The target is a bacterial cytidine deaminase.

Target sequence: MEISEIDLQLVKAAFKALENSYSPYSRFKVGAAVRSIDGSVFTGCNVENASYGLTICAERNAVYNMVTEGKSKIEAVAVVVDGGKIVTPCGACRQVIREFADDDCPIICSSGGDFHIFRLGQLLPDSFNPSSLQ

Starting binder sequence: SRRIQAALMRFMQLSMREIRPESRFNELRALRDSGAPSPLTVGEMEAEMGRNAAMIRLLTPKARRAERILDALLEAASQ

Predicted starting complex, target first:
């Protein structure tokens, strides 16, 4: 698998964010980076809280940083986890990413020793149909 | 390229090896400083902290060198 240089830079940015993870309860560090369509890069790490439900995942923090800086269209996402096997974004994080990205948005996942690229549409099957609410 | 990808993997893997020793050092320091009950004496805590600090000291230069190699390859690719 060959990953472009700009996407490898995105993975590096995600890894640098991972180093700042606050994860004393799970001890599972995650870093994420999003690249907006204008080339700007925004990062996030997981920030845990003793109160369940107040924990914010790395991907959401990265997207929220992007939006706070006035950007609203994602071109690519990178997610890095420390050790072990590659982990894809959770359902909530996939939905947050989907708000600002198309189904063909690459999600580059790494555990440090391996890389996998998913498309957002592969990770977020269309199980919700607004017409079904009628 | 494959070279850049391999250099990134090396940098990440070396840096990840520091995570556990750093976390353990900070955990022991917090426990020592709090005075909370522990199966470890303060002396045992400090000895383990020293071993983790020594491991970090050996790993950090390797991780920094790997990062410099990666950054040089990325810079060259942008030319």
């Amino acid at each position: 698998m060959e990953i472009s240089e700009i996407d490898l830079q995105l993975v590096k940015a995600a890894f640098k964010a991972l180093e700042n993870s606050y994860s004393p309860y799970s001890r599972f560090k995650v870093g994420a980076a999003v690249r907006s369509i204008d080339g700007s890069v925004f990062t996030g790490c997981n920030v845990e809280n003793a109160s369940y439900g107040l924990t914010i995942c790395a991907e959401r923090n990265a997207v929220y940083n992007m939006v706070t800086e006035g950007k609203s269209k994602i071109e690519a996402v990178a997610v890095v986890v420390d050790g072990g096997k590659i982990v894809t974004p959770c359902g909530a994080c996939r939905q947050v990413i989907r708000e600002f990205a198309d189904d063909d948005c690459p999600i580059i996942c790494s555990s440090g020793g391996d890389f996998h690229i998913f498309r957002l549409g592969q990770l977020l099957p269309d199980s919700f149909n607004p017409s079904s609410l009628q | 390229s494959r070279r850049i990808q391999a250099a990134l993997m090396r940098f990440m893997q070396l840096s990840m090896r520091e995570i556990r020793p750093e976390s353990r050092f900070n955990e022991l320091r917090a426990l020592r400083d709090s005075g909370a009950p522990s199966p470890l004496t303060v002396g045992e805590m400090e000895a383990e902290m020293g071993r983790n600090a020594a491991m970090i000291r050996l790993l950090t230069p390797k991780a920094r060198r790997a990062e410099r190699i990666l950054d040089a390859l990325l810079e060259a690719a942008s030319q």

All structures and binding outcomes here are predictions from modeled complexes, not measurements.

Problem: Is predicted binding to the target diminished in the binder's S1N, M16D, A77G variant?

Solution: Yes, greatly, so the starting design stays. No reliable binding pose emerges. Binder M16 ordinarily rests against target F15, S111 and G112, and a short, charged aspartate probably suits that neighborhood poorly, though the other substitutions may contribute.

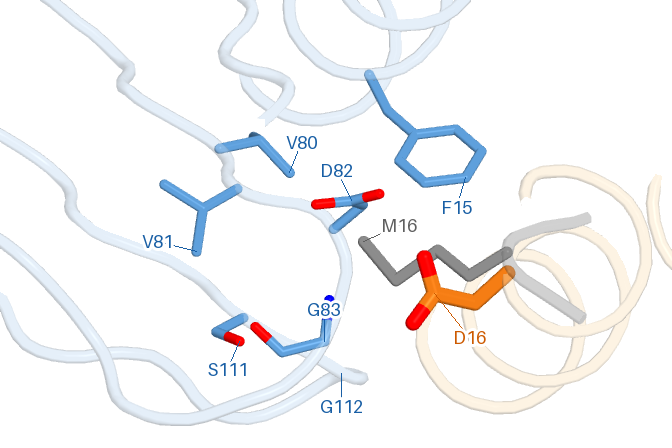
Binder M16D, with the old side chain gray and the new one orange, near target F15, D82, S111 and G112 in blue. Dashes in these pictures mark polar contacts in a single prediction; only those that persist from model to model count as bonds in the text.

Problem: Which prediction fits the Q5E, Q13R, D71N variant: better, worse or tie?

Solution: Worse. Q5E loses a hydrogen bond to the backbone of target M1, and Q13R gives up most of the packing against target G112 and G113. D71N reduces a salt bridge with target K12 to a hydrogen bond, which may weaken the hold on that lysine.

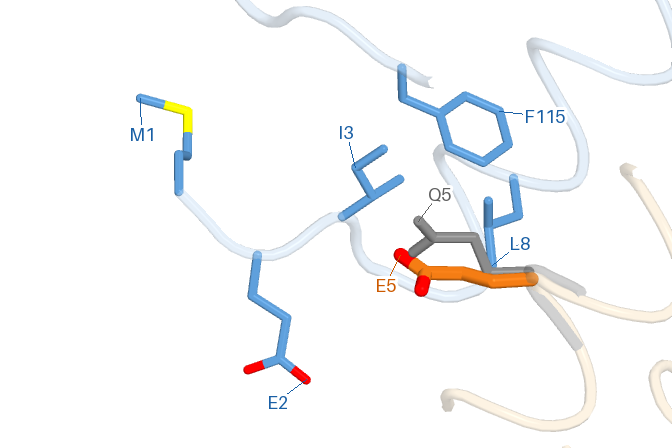
Binder Q5E near target M1, L8 and F115.

Problem: Is the R2P, F11Y, S15N variant predicted to bind better than, worse than or the same as the best design so far?

Solution: Worse. With F11Y, the ring still meets target K12 and F15 but leaves K16. Binder E67 also loses its salt bridge to target K16 and its packing against K12, suggesting a looser fit around both lysines.

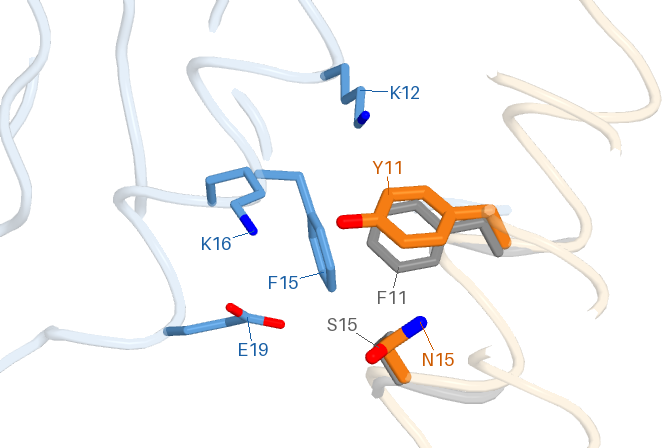
Binder F11Y and S15N with target K12, F15, K16 and E19.

Problem: Should I expect S1E, R2E and F11L to boost binding?

Solution: No, expect a steep decline. The variant has no dependable placement on the target. Leucine may be too small to replace the binder's F11 ring across target K12, F15 and K16, while the new glutamates could repel target E2 and E5.

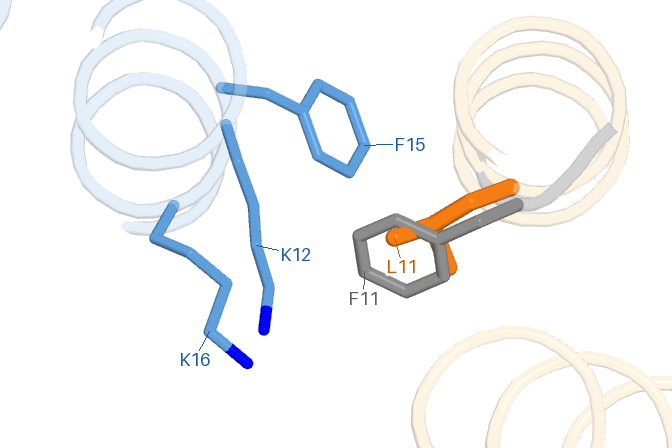
Binder F11L, overlaid on the earlier design's pose, with target K12, F15 and K16.

Problem: Would I19L, L70Q and L74N be a gain or a loss for predicted binding?

Solution: A large loss, with no convincing complex. In the starting binder, I19, L70 and L74 lean on target K29, K12 and Q9, respectively. Those polar target residues have hydrocarbon stems, so replacing both leucines with amides plausibly removes useful nonpolar packing.

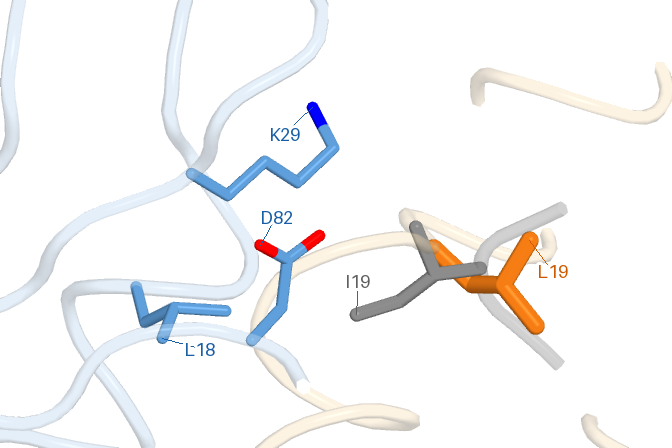
Binder I19L, placed in the earlier design's pose, near target L18, K29 and D82.

Problem: Is modeled binding diminished in the D71E, L74P, A77Y variant?

Solution: Yes, severely, and its position on the target becomes uncertain. Proline cannot donate a backbone hydrogen bond, so L74P may disrupt the binder's second helix where it meets target Q9 and K12.

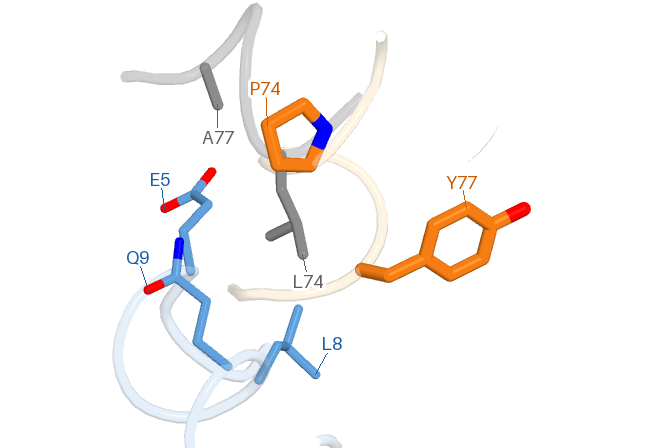
Binder A77Y and L74P, superimposed on the earlier design's pose, with target E5, L8 and Q9.

Problem: How would you tag the predicted binding of the S15G, T60A, L74F variant: better, worse or tie?

Solution: Better, and all three substitutions carry forward. The larger binder F74 reaches target L8 as well as Q9. Binder G15 only grazes target F15, and binder position 60 has no lasting contact either way. Meanwhile, binder I19 gains target F15 and E19, and binder R20 forms a salt bridge with target D82. These gains apparently outweigh losing binder S1's hydrogen bond to target E5 and binder Q13's contact with target G113.

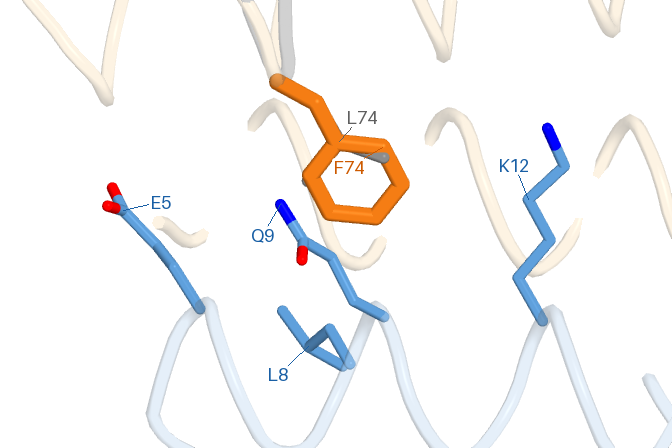
Binder L74F beside target E5, L8, Q9 and K12.

Problem: Compared with the best design so far, is predicted binding better, worse or the same with I4V, M12S and A77R?

Solution: Far worse, with no trustworthy pose. Binder M12 nestles among target V11, F15, V80, G112 and F115. A small, polar serine probably leaves this hydrophobic pocket unfilled, although it is not tested alone.

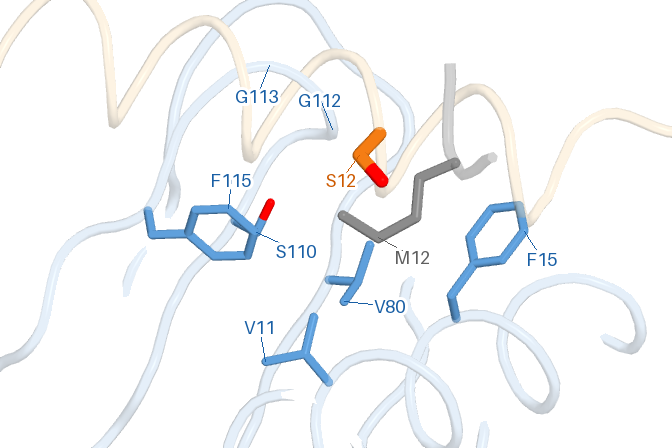
Binder M12S, overlaid on the earlier design's pose, with target V11, F15, V80 and F115.

Problem: Should I expect P21H, S23D and I56V to boost binding?

Solution: Yes, a boost is likely, and this variant becomes the best design so far. Binder S23 merely brushes target K29, whereas aspartate forms a salt bridge with it. That pairing may help, and the other two positions make no consistent target contact, but no variant separates their effects.

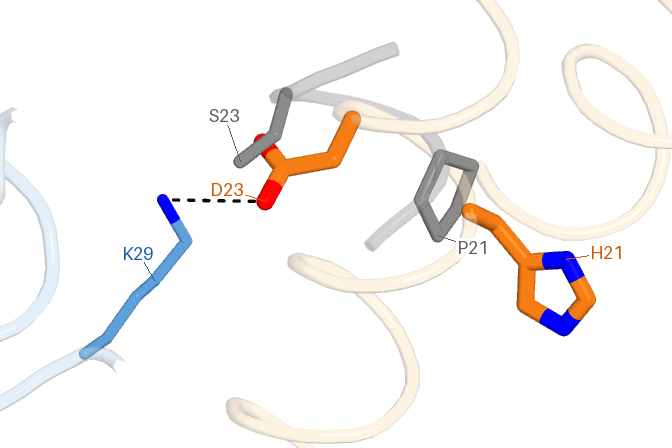
Binder S23D and P21H with target K29.

Problem: Would Q5R, R10K and G15R be a gain or a loss for modeled binding?

Solution: Neither one, so they are not kept. Binder R5 retains glutamine's packing, and binder R15 lies against target F15 and forms a salt bridge with E19. Losses elsewhere, including binder M12's contact with target V80, may offset the gains.

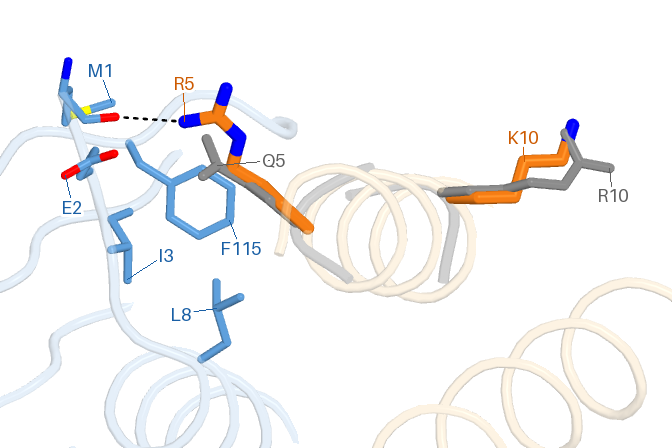
Binder Q5R and R10K with target M1, L8 and F115.

Problem: Is predicted binding diminished in the I4V, L8I, E27K variant?

Solution: Yes, diminished. Binder V4 and I8 keep their predecessors' partners. E27K, however, replaces a salt bridge to target R27 with neighboring positive charges, whose repulsion plausibly contributes.

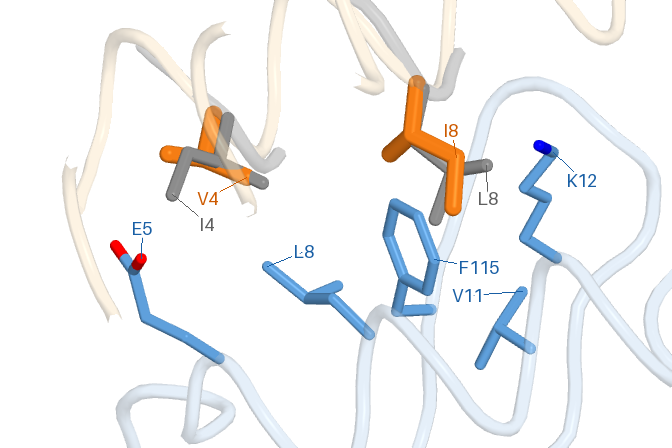
Binder L8I and I4V with target E5, L8, V11, K12 and F115.

Problem: Which tag fits the computed binding of the Q5N, E67L, F74I variant: better, worse or tie?

Solution: Worse, by a wide margin, and its placement is unreliable. Leucine cannot reproduce binder E67's salt bridges with target K12 and K16, and isoleucine may lack binder F74's reach toward target L8.

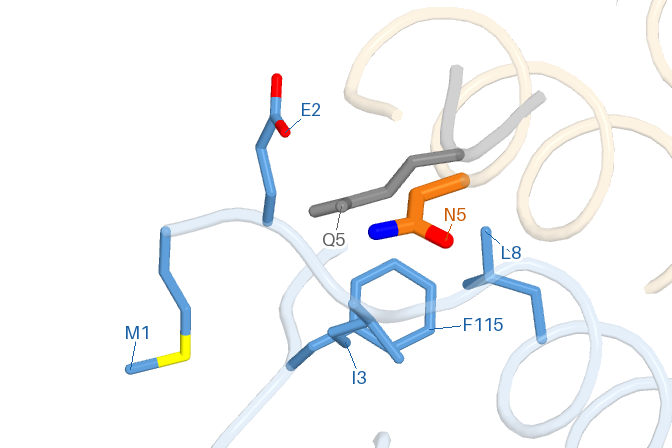
Binder Q5N, placed in the earlier design's pose, near target M1, L8 and F115.

Problem: Do I4R, R20E and E67M leave predicted binding better, worse or the same?

Solution: Much worse, with no credible complex. R20E puts a negative charge where arginine pairs with target D82, E67M removes the charge facing target K12 and K16, and I4R introduces one beside hydrophobic target L8. Any of these could hurt.

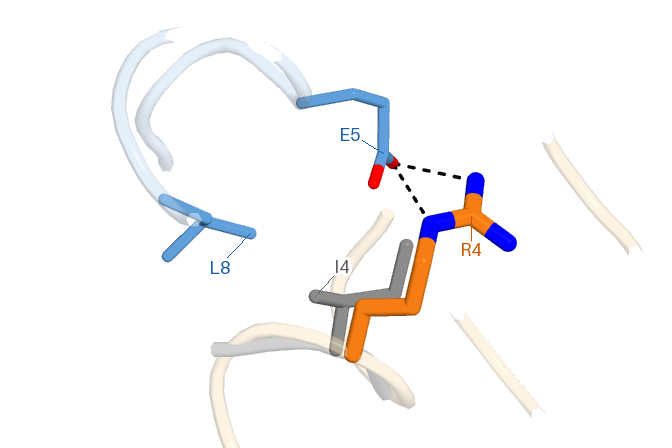
Binder I4R with target E5 and L8.

Problem: Should I expect a boost in binding from M12N, I19H and E27Q?

Solution: No, expect a sharp decline. Binder N12 keeps only target F15 among methionine's partners, again suggesting that the pocket needs a long, nonpolar side chain. Binder H19 loses target F15, and binder Q27 trades the salt bridge with target R27 for a hydrogen bond and packing.

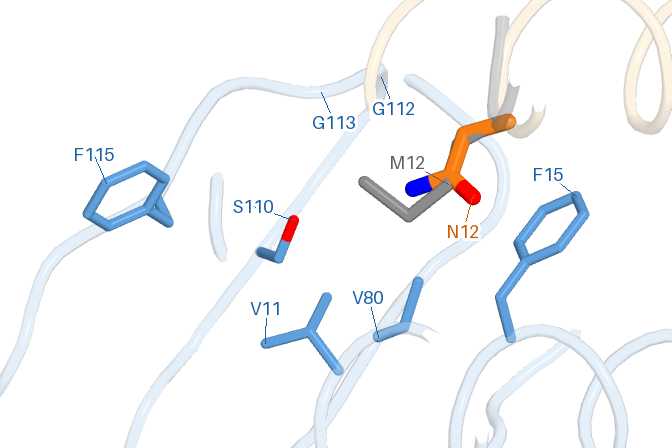
Binder M12N with target V11, F15, V80 and F115.

Problem: Would Q13F, R20E and D71E be a predicted gain or loss for binding?

Solution: A heavy loss, with no dependable pose. Phenylalanine's side chain cannot replace binder Q13's hydrogen bond to the target G112 backbone, and binder E20 probably repels target D82. D71E preserves charge but lengthens the side chain.

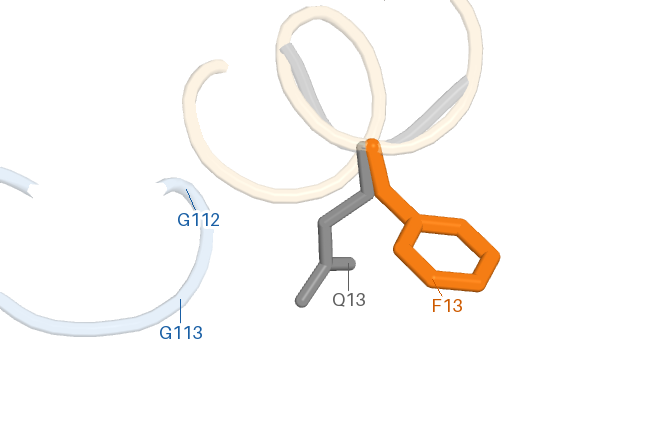
Binder Q13F, superimposed on the earlier design's pose, with target G112 and G113.

Problem: Is computed binding diminished in the S1N, Q5N, D71Q variant?

Solution: Yes, drastically, and its orientation is uncertain. D71Q removes a charge paired with target K12, while the shorter binder N5 may fall short of target L8 and F115. These contacts do not clearly explain so large a drop.

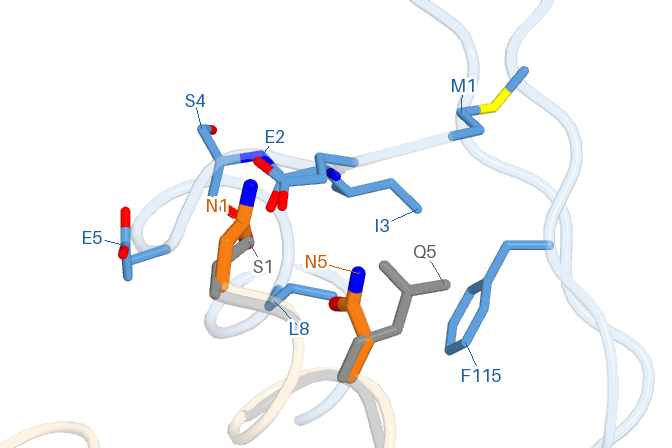
Binder Q5N and S1N, overlaid on the earlier design's pose, with target E2, I3, E5, L8 and F115.

Problem: How would you tag modeled binding for S1Y, Q5A and I19R: better, worse or tie?

Solution: Worse. Binder Y1 gains packing against target I3 and L8, but binder A5 loses target F115 and binder R19 loses target F15. Contact with those two rings seems to matter more.

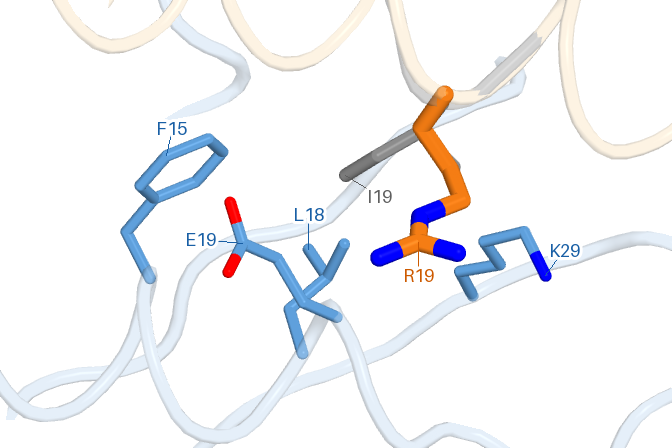
Binder I19R with target F15, L18, E19 and K29.

Problem: Against the best design so far, is the L8I, M16Y, F74L variant predicted to bind better, worse or the same?

Solution: Far worse. Binder Y16 gains a hydrogen bond to the target V81 backbone, but binder L74 loses target L8. Binder Q5 and M9 also leave target F115, and binder F11 leaves target K16. The altered side-chain shapes may unseat the first helix.

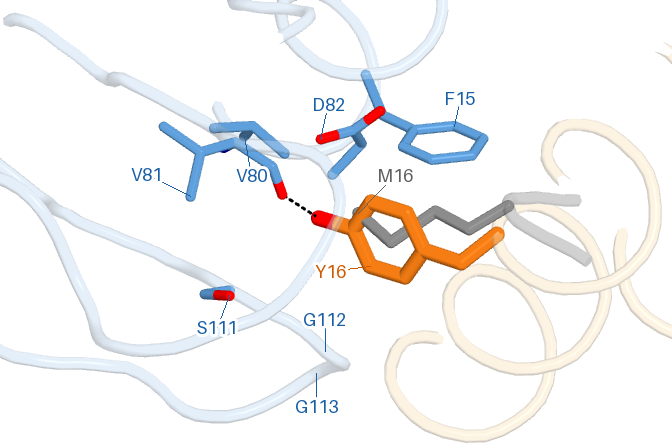
Binder M16Y with target F15, V81, D82 and G112.

The best design overall carries S15G, P21H, S23D, I56V, T60A and L74F. It is predicted to bind better than the start, with a confidently modeled interface.

Final binder sequence: SRRIQAALMRFMQLGMREIRHEDRFNELRALRDSGAPSPLTVGEMEAEMGRNAAMVRLLAPKARRAERILDALFEAASQ

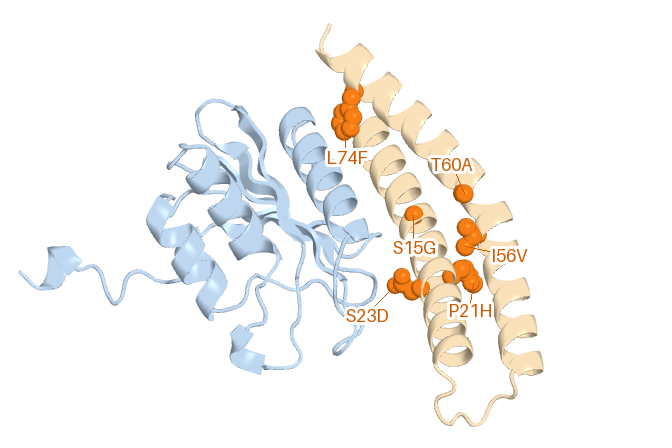
The final complex, with the target pale blue, the binder pale orange and side chains that differ from the start as orange spheres.

The predictions favor a nonpolar binder face of I4, L8, M9, F11, M12, M16 and I19 over target L8, V11, F15 and F115. Methionines appear to suit binder positions 12 and 16, phenylalanines 11 and 74, and glutamines 5 and 13. Around this core, the models favor complementary charges: binder R20, D23 and E27 opposite target D82, K29 and R27, respectively, binder E67 opposite target K12 and K16, and binder D71 opposite target K12.

Because substitutions come in groups, each preference is an inference. The predictions argue against small or polar replacements in the core, proline within the second helix, and neutralizing or reversing the paired charges.